# A minibinder for a bacterial transcription factor, one edit at a time

A phenylalanine sits exposed on a helix of this target, its greasy ring facing the solvent, with two valines and an alanine close by. The target is a response regulator transcription factor from Actinomycetes, a member of a family that lets bacteria adjust gene activity to signals. The binder is a minibinder of 67 residues. A structure prediction model produced every structure and outcome described here; none was measured in the laboratory, and whether any design really binds is unknown.

Target sequence: MAITSGYRRDPGPTPVAGGIHPRSDAEALTERELDGLRLIGRGATNTEIGQELYISEGTVKTHVGRIFSKLGLRDRAAAVVFAFDHGLVRPES

Starting design: SRRRALALIRYVVRNVHDEETAKSFAKYVLSMEDPELKKLFVREFKRYAKQGNSFAKEFIKNYKKLQ

That phenylalanine is the target's Phe84. In the starting design, Arg4, Leu8 and Tyr11 on the binder's helix 1 pack against it, and Tyr11 also hydrogen-bonds to the backbone of the target's Gly41. On the binder's helix 2, Phe25 covers the target's Ala77, Val80 and Val81, while Tyr28 lies on Ala77, Val81 and Thr4. Between the helices, the binder's Val16 rests on the target's Gly43. The starting design is the first best design so far.

## Lys38 to Arg, Arg47 to Lys

Both residues sit on the binder's helix 3, and neither holds a steady contact with the target. Each edit trades one positively charged side chain for another. Does a swap like this register at all?

Prediction: no clear change in affinity, so the best design so far stays as it was. The edited residues still touch nothing steadily, although the pose shifts and the binder's Tyr28 gains the target's Ala78. The likely reason is that charge is conserved at positions away from the interface.

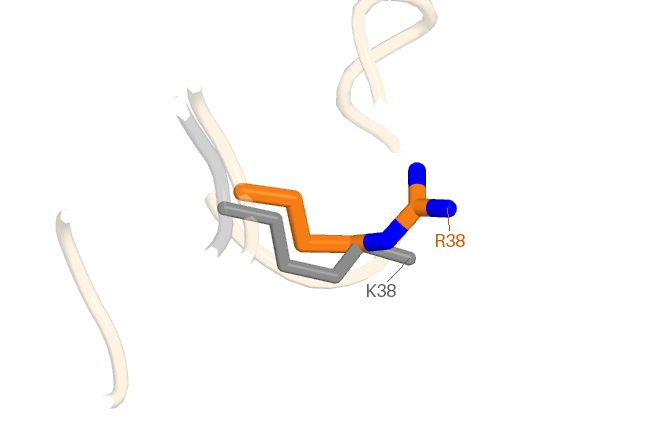
Lys38 to Arg, with the old side chain in gray and the new one in orange; no target residue, which would be blue, is close enough to be drawn. Dashes in these pictures mark polar contacts in a single prediction; some don't hold up in repeat predictions, and the text doesn't count them.

## Leu8 to Tyr, Arg14 to Lys, Val16 to Asn

On the binder's helix 1, Leu8 packs against the target's Phe84 and Arg14 lightly brushes Glu92. In the loop that follows, Val16 rests on Gly43. Could a larger ring at 8 and a polar group at 16 serve as well?

Prediction: affinity falls sharply, and the best design so far is kept. The model finds no dependable placement for this design, so new contacts can't be read. Asparagine may give up the hydrophobic character of Val16, but with three edits together the blame can't be assigned.

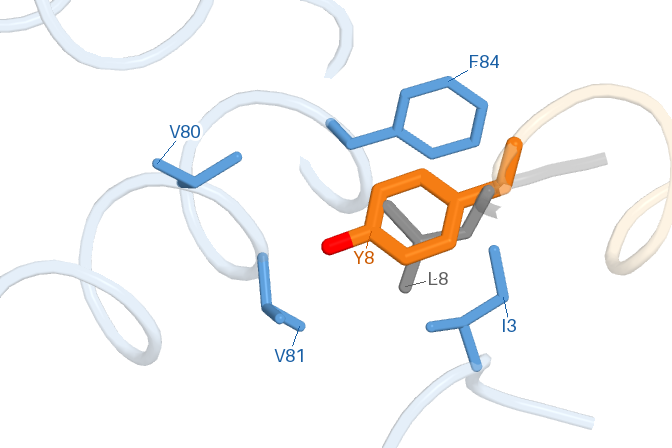
Leu8 to Tyr, near the target's Ile3, Val80, Val81 and Phe84.

## Val16 to Glu, Phe25 to Glu

The binder's Val16 still sits on the target's Gly43, and Phe25, on helix 2, covers Ala77, Val80 and Val81. Both become glutamate. How does a negative charge fare at each place?

Prediction: the pair is strongly disfavored by the calculation, and neither edit is carried forward. The modelled pose is too uncertain to show what the glutamates touch. Charged groups are costly to bury against hydrophobic side chains, which probably matters most around Phe25, though the edits aren't separated.

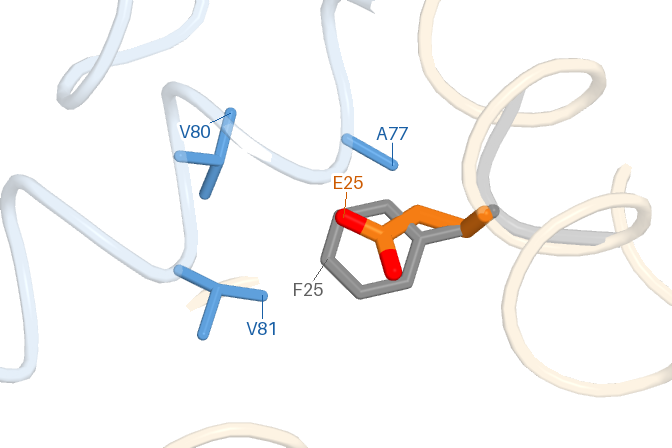
Phe25 to Glu, with the variant laid onto the earlier design's pose, near the target's Ala77, Val80 and Val81.

## Arg10 to Glu, Val16 to Ile

Arg10, on the binder's helix 1, has no steady target contact; the edit reverses its charge. Val16 packs on the target's Gly43, and isoleucine adds one carbon while staying hydrophobic. Is either change big enough to matter?

Prediction: affinity rises clearly, and both edits carry forward into a new best design so far. Ile16 keeps Gly43 and adds the target's Val80, while Glu10 still touches nothing steadily. The extra hydrophobic reach of isoleucine is a plausible reason, but the gain belongs to the pair.

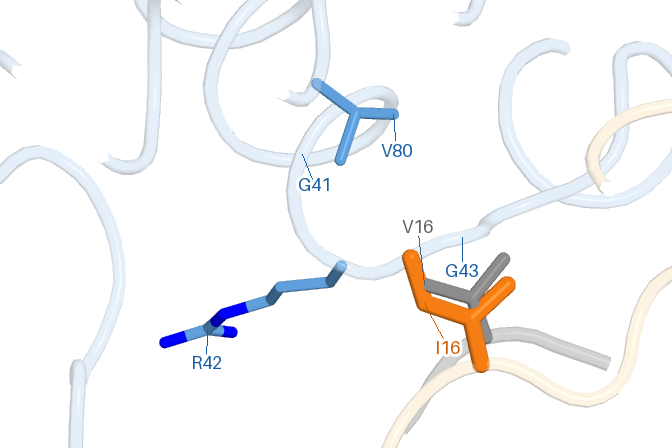
Val16 to Ile, near the target's Gly41, Arg42, Gly43 and Val80.

## Glu10 to Arg, Phe25 to Met

One edit restores the original arginine at the binder's position 10, which makes no steady contact. The other replaces the ring of Phe25, packed on the target's Ala77, Val80 and Val81, with a flexible, unbranched side chain. What does losing the ring cost?

Prediction: affinity shows no clear change, so Glu10 and Phe25 remain. Met25 keeps Ala77 but loses both valines as the pose shifts. Methionine is still hydrophobic, which may soften the loss; the contacts alone don't explain so even a result.

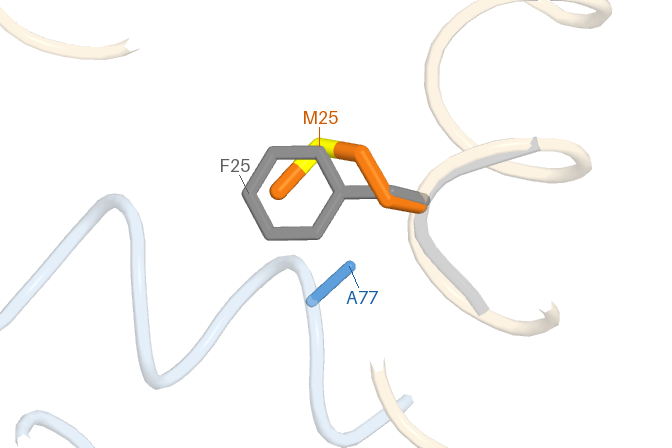
Phe25 to Met, with the old binder laid onto the new pose, near the target's Ala77.

## Ala7 to Phe, Thr21 to Gln, Tyr28 to Arg

In the best design so far, the binder's Ala7 packs on the target's Phe84, Thr21 grazes Arg76 and Val80, and Tyr28 covers Ala77, Ala78 and Val81. The edits enlarge 7, lengthen 21 and put a positive charge at 28. Does the surface have room for them?

Prediction: a large fall in affinity, and the best design so far stands. No trustworthy pose emerges to show the new contacts. Losing the aromatic ring at 28 may contribute, but any of the three could be responsible.

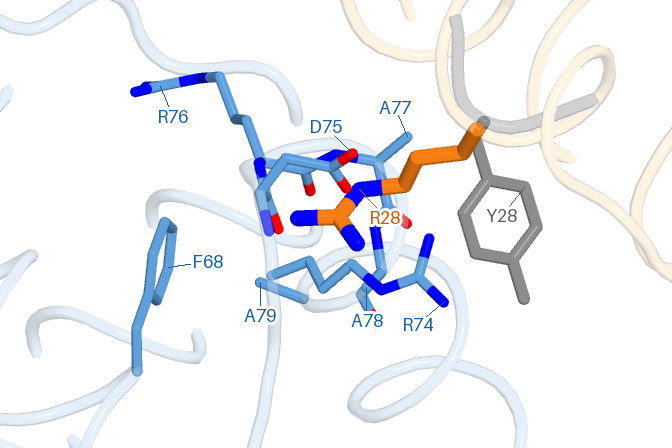
Tyr28 to Arg, with the variant laid onto the earlier design's pose, near the target's Arg76, Ala77 and Ala78.

## Leu8 to Tyr, Glu10 to Asp

The binder's Leu8 now packs on both Val81 and Phe84 of the target. Glu10 remains without steady contact, and aspartate keeps its charge. With quieter company than before, how does tyrosine do at 8?

Prediction: strongly disfavored by the calculation; Leu8 and Glu10 stay. Yet Tyr8 holds Val81 and Phe84 and adds the target's Ile3 and Val80. The binder's Arg4 gains a hydrogen bond to the backbone of Asp85, while Ala7 loses Phe84. These contacts don't explain so large a drop.

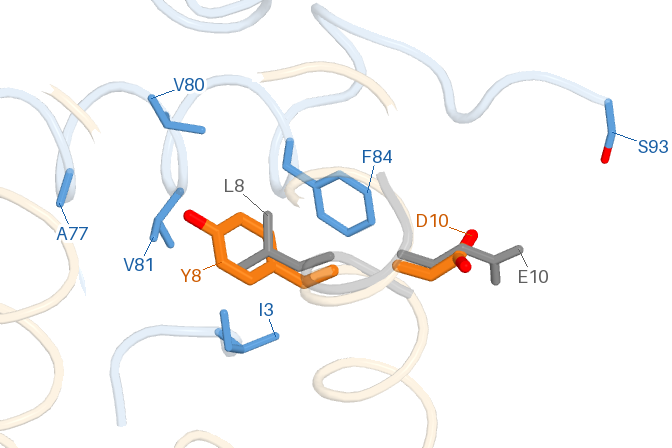
Leu8 to Tyr and Glu10 to Asp, near the target's Ile3, Val80, Val81 and Phe84.

## Leu8 to Ala, Phe25 to Trp

Here one hydrophobic residue shrinks and another grows. The binder's Leu8 touches the target's Val81 and Phe84; its Phe25 covers Ala77, Val80 and Val81. Can added bulk on helix 2 make up for bulk removed from helix 1?

Prediction: affinity drops by a wide margin, leaving the best design so far unchanged. The model can't settle how this design sits, so its contacts remain unknown. Alanine probably fills too little of the space beside Phe84, though tryptophan may share the blame.

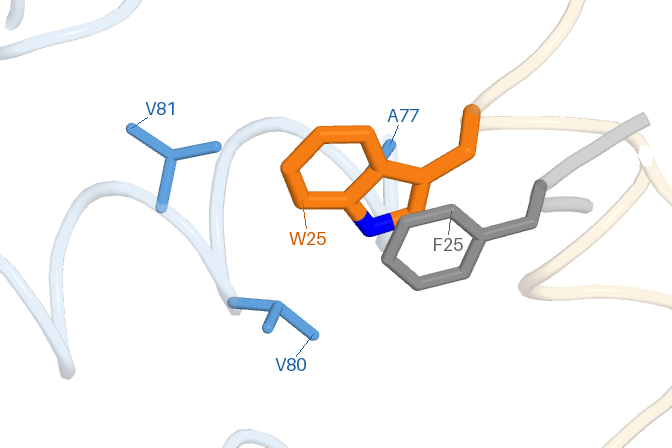
Phe25 to Trp, near the target's Ala77, Val80 and Val81.

## Leu8 to Gln, Glu10 to Met

The binder's Leu8 again faces the target's Val81 and Phe84. Glutamine is similar in length but polar. Glu10, still free of steady contact, becomes hydrophobic. Might a polar group find a partner here?

Prediction: affinity falls far below that of the best design so far, which is retained. Gln8 does find a partner, hydrogen-bonding to the target's Asp85, and it keeps Phe84 but loses Val81. Met10 touches nothing steadily. One inference is that the new hydrogen bond doesn't repay the lost hydrophobic contact.

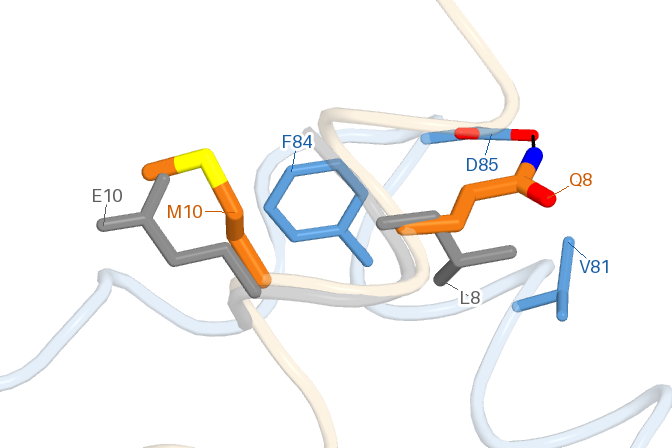
Leu8 to Gln and Glu10 to Met, with the old binder laid onto the new pose, near the target's Val81, Phe84 and Asp85.

## Val12 to Ile, Leu37 to Met, Lys57 to Gln

The binder's Val12, on helix 1, just grazes the target's Val80. Leu37 on helix 3 and Lys57 on helix 4 have no steady contact. Can edits at the margins influence binding?

Prediction: the trio is clearly favored by the calculation, and all three edits carry forward. Met37 now packs on the target's Gly6 and Tyr7, near its front end. The binder's Ser1 gains backbone-to-backbone hydrogen bonds with Thr4 and Ser5, and Ala5 reaches Tyr7, while Ala7 loses Phe84. Methionine's length and flexibility may help it reach the target, but the credit is shared.

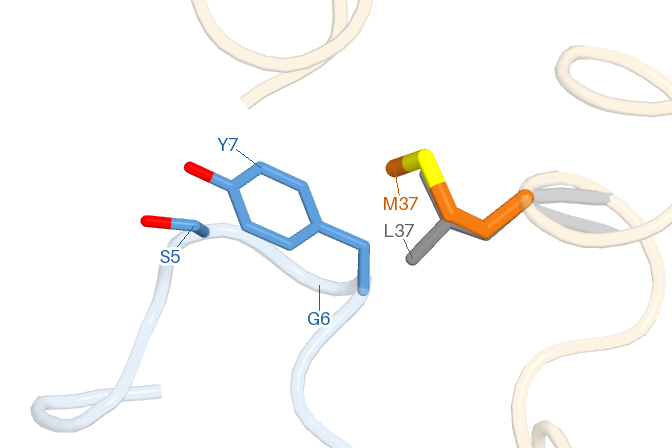
Leu37 to Met, with the old binder laid onto the new pose, near the target's Ser5, Gly6 and Tyr7.

## Val13 to Pro, Arg47 to Lys

Neither residue holds a steady target contact. Val13 lies in the binder's helix 1, where proline is unusual because it can't supply the usual backbone hydrogen bond. Arg47, on helix 3, keeps its positive charge as lysine. Does the proline upset the interface?

Prediction: affinity rises clearly, and both edits join the best design so far. Neither new residue touches the target steadily, but around them the binder's Ala7 regains Phe84, Leu8 packs on Val81 and Thr21 on Arg76. The contacts of Ser1 and Ala5 disappear. Proline may subtly reshape helix 1, though the pair isn't separated.

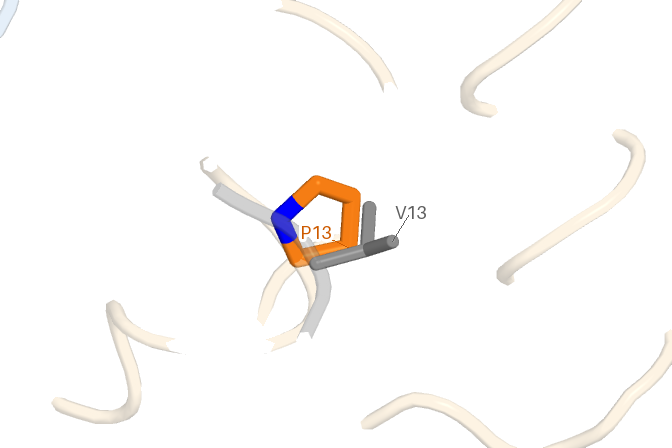
Val13 to Pro; no target residue is close enough to be drawn.

## Tyr11 to Trp, Phe25 to Trp

The binder's Tyr11 packs on the target's Phe84, Val89 and Pro91 and hydrogen-bonds to the backbone of Gly41. Phe25 covers Ala77, Val80 and Val81. Is a larger aromatic an improvement at either position?

Prediction: a steep loss of affinity, so both original rings stay. Trp11 packs on Gly41, Arg42, Phe84, Val89 and Pro91, but the hydrogen bond is gone. Trp25 keeps all its neighbors, while Leu8 loses Val81 and Thr21 loses Arg76. Tryptophan's bulk may disturb the surrounding fit, since the edited positions themselves stay well covered.

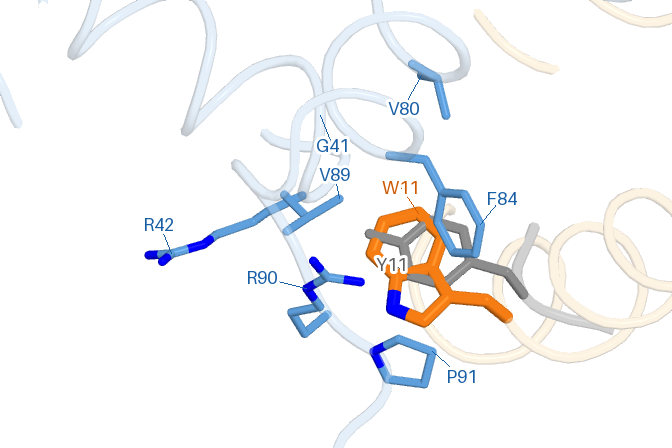
Tyr11 to Trp, near the target's Gly41, Arg42, Phe84, Val89 and Pro91.

## Leu8 to Val, Tyr28 to Glu

Valine is a slightly shorter hydrophobic residue than the binder's Leu8, which touches the target's Val81 and Phe84. Glutamate replaces the ring of Tyr28, which covers Ala77, Ala78 and Val81. Which matters more, the small trim or the new charge?

Prediction: together they are strongly disfavored, and neither is kept. The question stays open, because the edits were never separated and the predicted arrangement is unreliable. Trading an aromatic ring for a charge beside alanines and a valine is one likely cost.

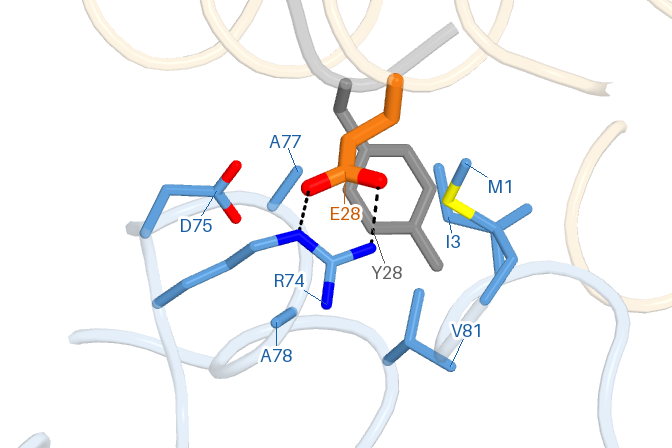
Tyr28 to Glu, near the target's Ala77, Ala78 and Val81.

## Tyr11 to Ala, Ile16 to Trp

The binder's Tyr11 offers both a ring for the target's Phe84, Val89 and Pro91 and a hydrogen bond to the backbone of Gly41. Ile16 packs on Val80. One side chain is cut back to a stub; the other becomes the largest available. Can the loop compensate for the helix?

Prediction: affinity falls heavily, and the best design so far remains. The new contacts can't be trusted enough to describe. Alanine has neither the ring nor the hydroxyl of tyrosine, a probable part of the loss, though Trp16 may add to it.

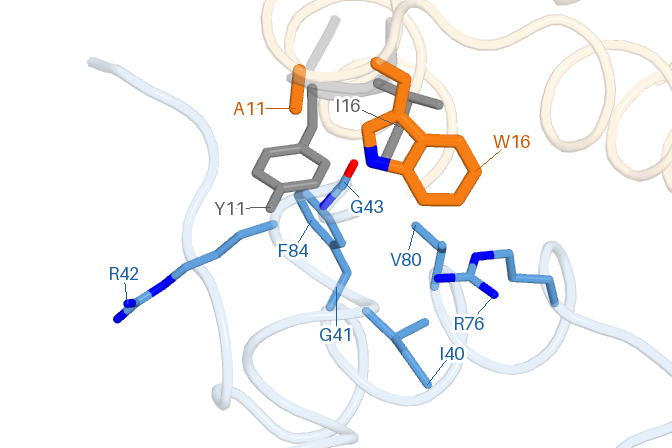
Tyr11 to Ala and Ile16 to Trp, near the target's Gly41, Arg42, Gly43, Val80 and Phe84.

## Arg4 to Glu, Ala7 to Leu

The binder's Arg4 forms a salt bridge with the target's Asp85, and glutamate reverses its charge. Next door on helix 1, Ala7 packs on Phe84, and leucine is larger. How much does the salt bridge count for?

Prediction: no clear change in affinity, and the original pair stays. The salt bridge is gone: Glu4 only grazes the target's Met1, Ala2 and Phe84, and Leu7 only grazes Phe84. As the pose shifts, Leu8 gains Ile3 and Tyr11 gains Arg90. Those new contacts may offset the loss.

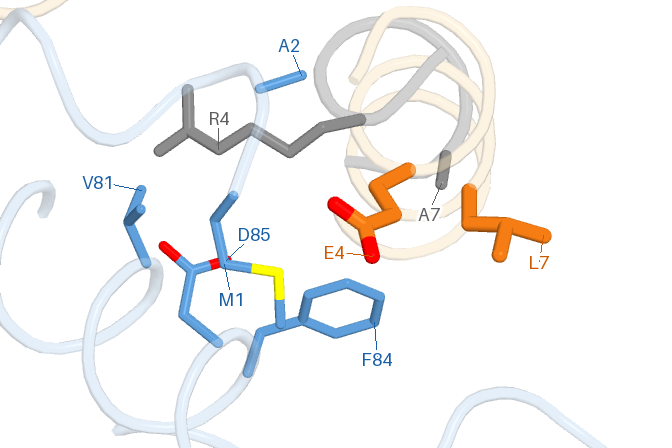
Arg4 to Glu and Ala7 to Leu, near the target's Met1, Ala2, Phe84 and Asp85.

## Ala7 to Gln, Phe25 to Leu

The binder's Ala7 packs on the target's Phe84, and Phe25 on Ala77, Val80 and Val81. Glutamine brings polarity to the first position; leucine keeps the second hydrophobic but without a ring. Is being hydrophobic enough at 25?

Prediction: affinity falls by a large amount, and neither edit is adopted. Gln7 still meets Phe84, and Leu25 keeps only Ala77. Elsewhere Arg4, Tyr11 and Ser24 gain contacts, while Thr21 loses Arg76 and Tyr28 loses Ala77. Met25 also kept only Ala77 without a clear penalty, so the lost valines don't settle the matter; polar Gln7 may contribute.

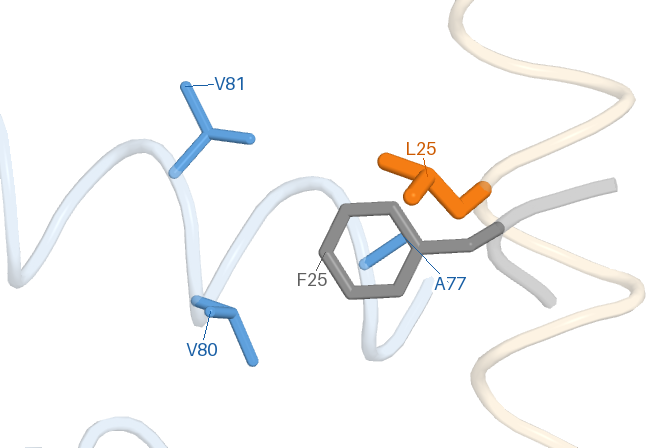
Phe25 to Leu, near the target's Ala77, Val80 and Val81.

## Leu8 to Ile, Tyr28 to Gly

Isoleucine has the same atoms as the binder's Leu8, branched differently, and faces the target's Val81 and Phe84. Glycine removes the whole side chain of Tyr28, which covers Ala77, Ala78 and Val81. What remains of the contact?

Prediction: strongly disfavored by the calculation, so Leu8 and Tyr28 are retained. Ile8 keeps Phe84, loses Val81 and picks up Met1. Gly28 merely grazes Ile3. Ser24 gains packing on Ala77, but Thr21 loses Arg76 and Phe25 loses Val80. The missing ring at 28 is a likely contributor.

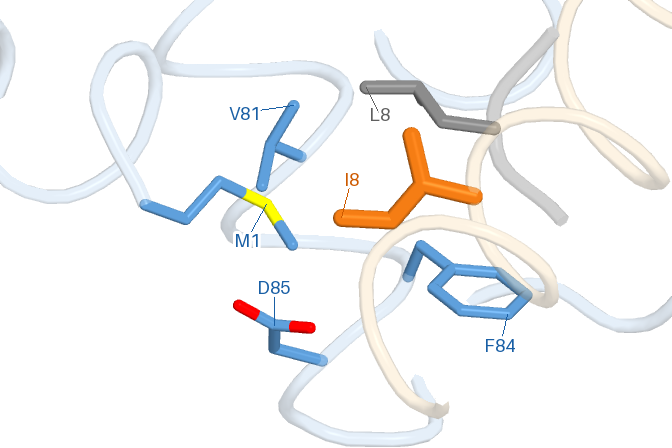
Leu8 to Ile, near the target's Met1, Val81, Phe84 and Asp85.

## Tyr11 to Arg, Asn15 to Gly, Phe25 to Tyr

The binder's Tyr11 packs on the target's Phe84, Val89 and Pro91 and hydrogen-bonds to Gly41's backbone. Asn15, near the end of helix 1, grazes Arg42 and Gly43. Phe25 covers Ala77, Val80 and Val81, and tyrosine would add a hydroxyl there. Can the interface absorb all three?

Prediction: affinity drops far below the best design so far, which is unchanged. No pose is reliable enough to reveal new contacts. Arg11 would bring positive charge near the target's Arg42 and Arg90, a possible source of repulsion, but the three edits can't be told apart.

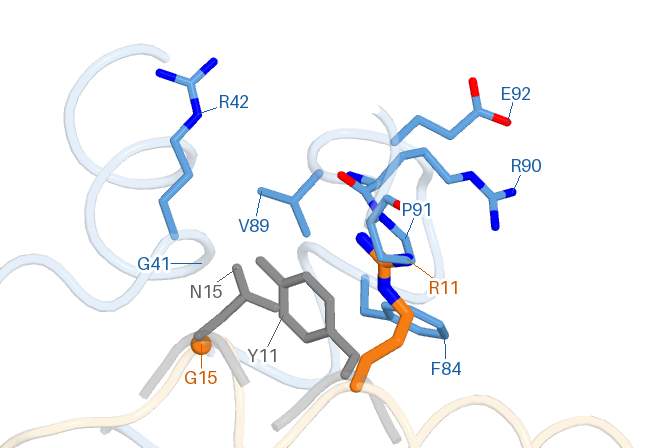
Tyr11 to Arg and Asn15 to Gly, with the variant laid onto the earlier design's pose, near the target's Gly41, Arg42, Phe84, Val89 and Pro91.

## The design that results

The overall best design carries Arg10 to Glu, Val12 to Ile, Val13 to Pro, Val16 to Ile, Leu37 to Met, Arg47 to Lys and Lys57 to Gln. Its predicted affinity is far above that of the starting design, and its modelled interface is confident.

Final design: SRRRALALIEYIPRNIHDEETAKSFAKYVLSMEDPEMKKLFVREFKKYAKQGNSFAQEFIKNYKKLQ

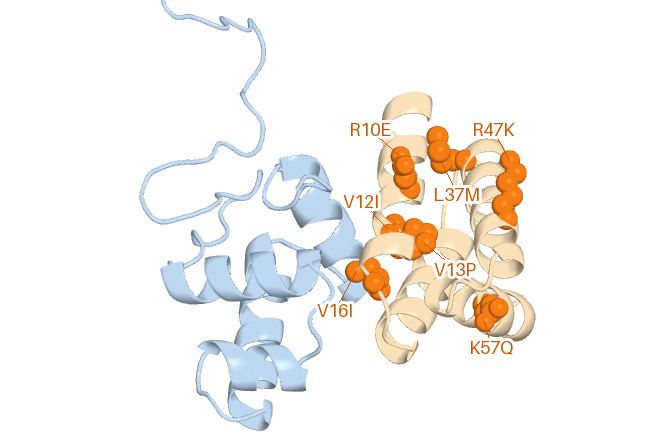
The whole final complex, with the target in pale blue, the binder in pale orange and the side chains that differ from the start as orange spheres.

## What this target wants from a binder

The predictions favor a hydrophobic surface laid across the target's Ala77, Val80, Val81 and Phe84. Leucine at the binder's position 8 suits Val81 and Phe84: tyrosine, alanine, glutamine, valine and isoleucine all coincide with large losses, though always alongside another edit. Position 11 favors tyrosine, whose ring and hydrogen bond to Gly41's backbone are not matched by tryptophan, alanine or arginine in the combinations tried.

On helix 2, phenylalanine at 25 and tyrosine at 28 are the favored aromatics. Methionine at 25 looks tolerable beside Arg10, whereas glutamate, tryptophan, leucine and tyrosine there all appear in much weaker designs. At 28, arginine, glutamate and glycine do too. In the loop, position 16 favors a mid-sized hydrophobic residue, with isoleucine preferred in its pairing; asparagine, glutamate and tryptophan accompany large losses.

Other positions are less clear-cut. Alanine at 7 fits against Phe84, and leucine there is tolerated together with Glu4, so the salt bridge from Arg4 to Asp85 looks helpful but not essential. Positions without steady contact, such as 10, 13 and 47, can still belong to favored combinations, and their individual shares are unknown.

What the predictions advise against is charge or polarity against the hydrophobic patch, loss of the rings at 11 and 28, and the assumption that a bigger side chain or a longer list of contacts means tighter binding.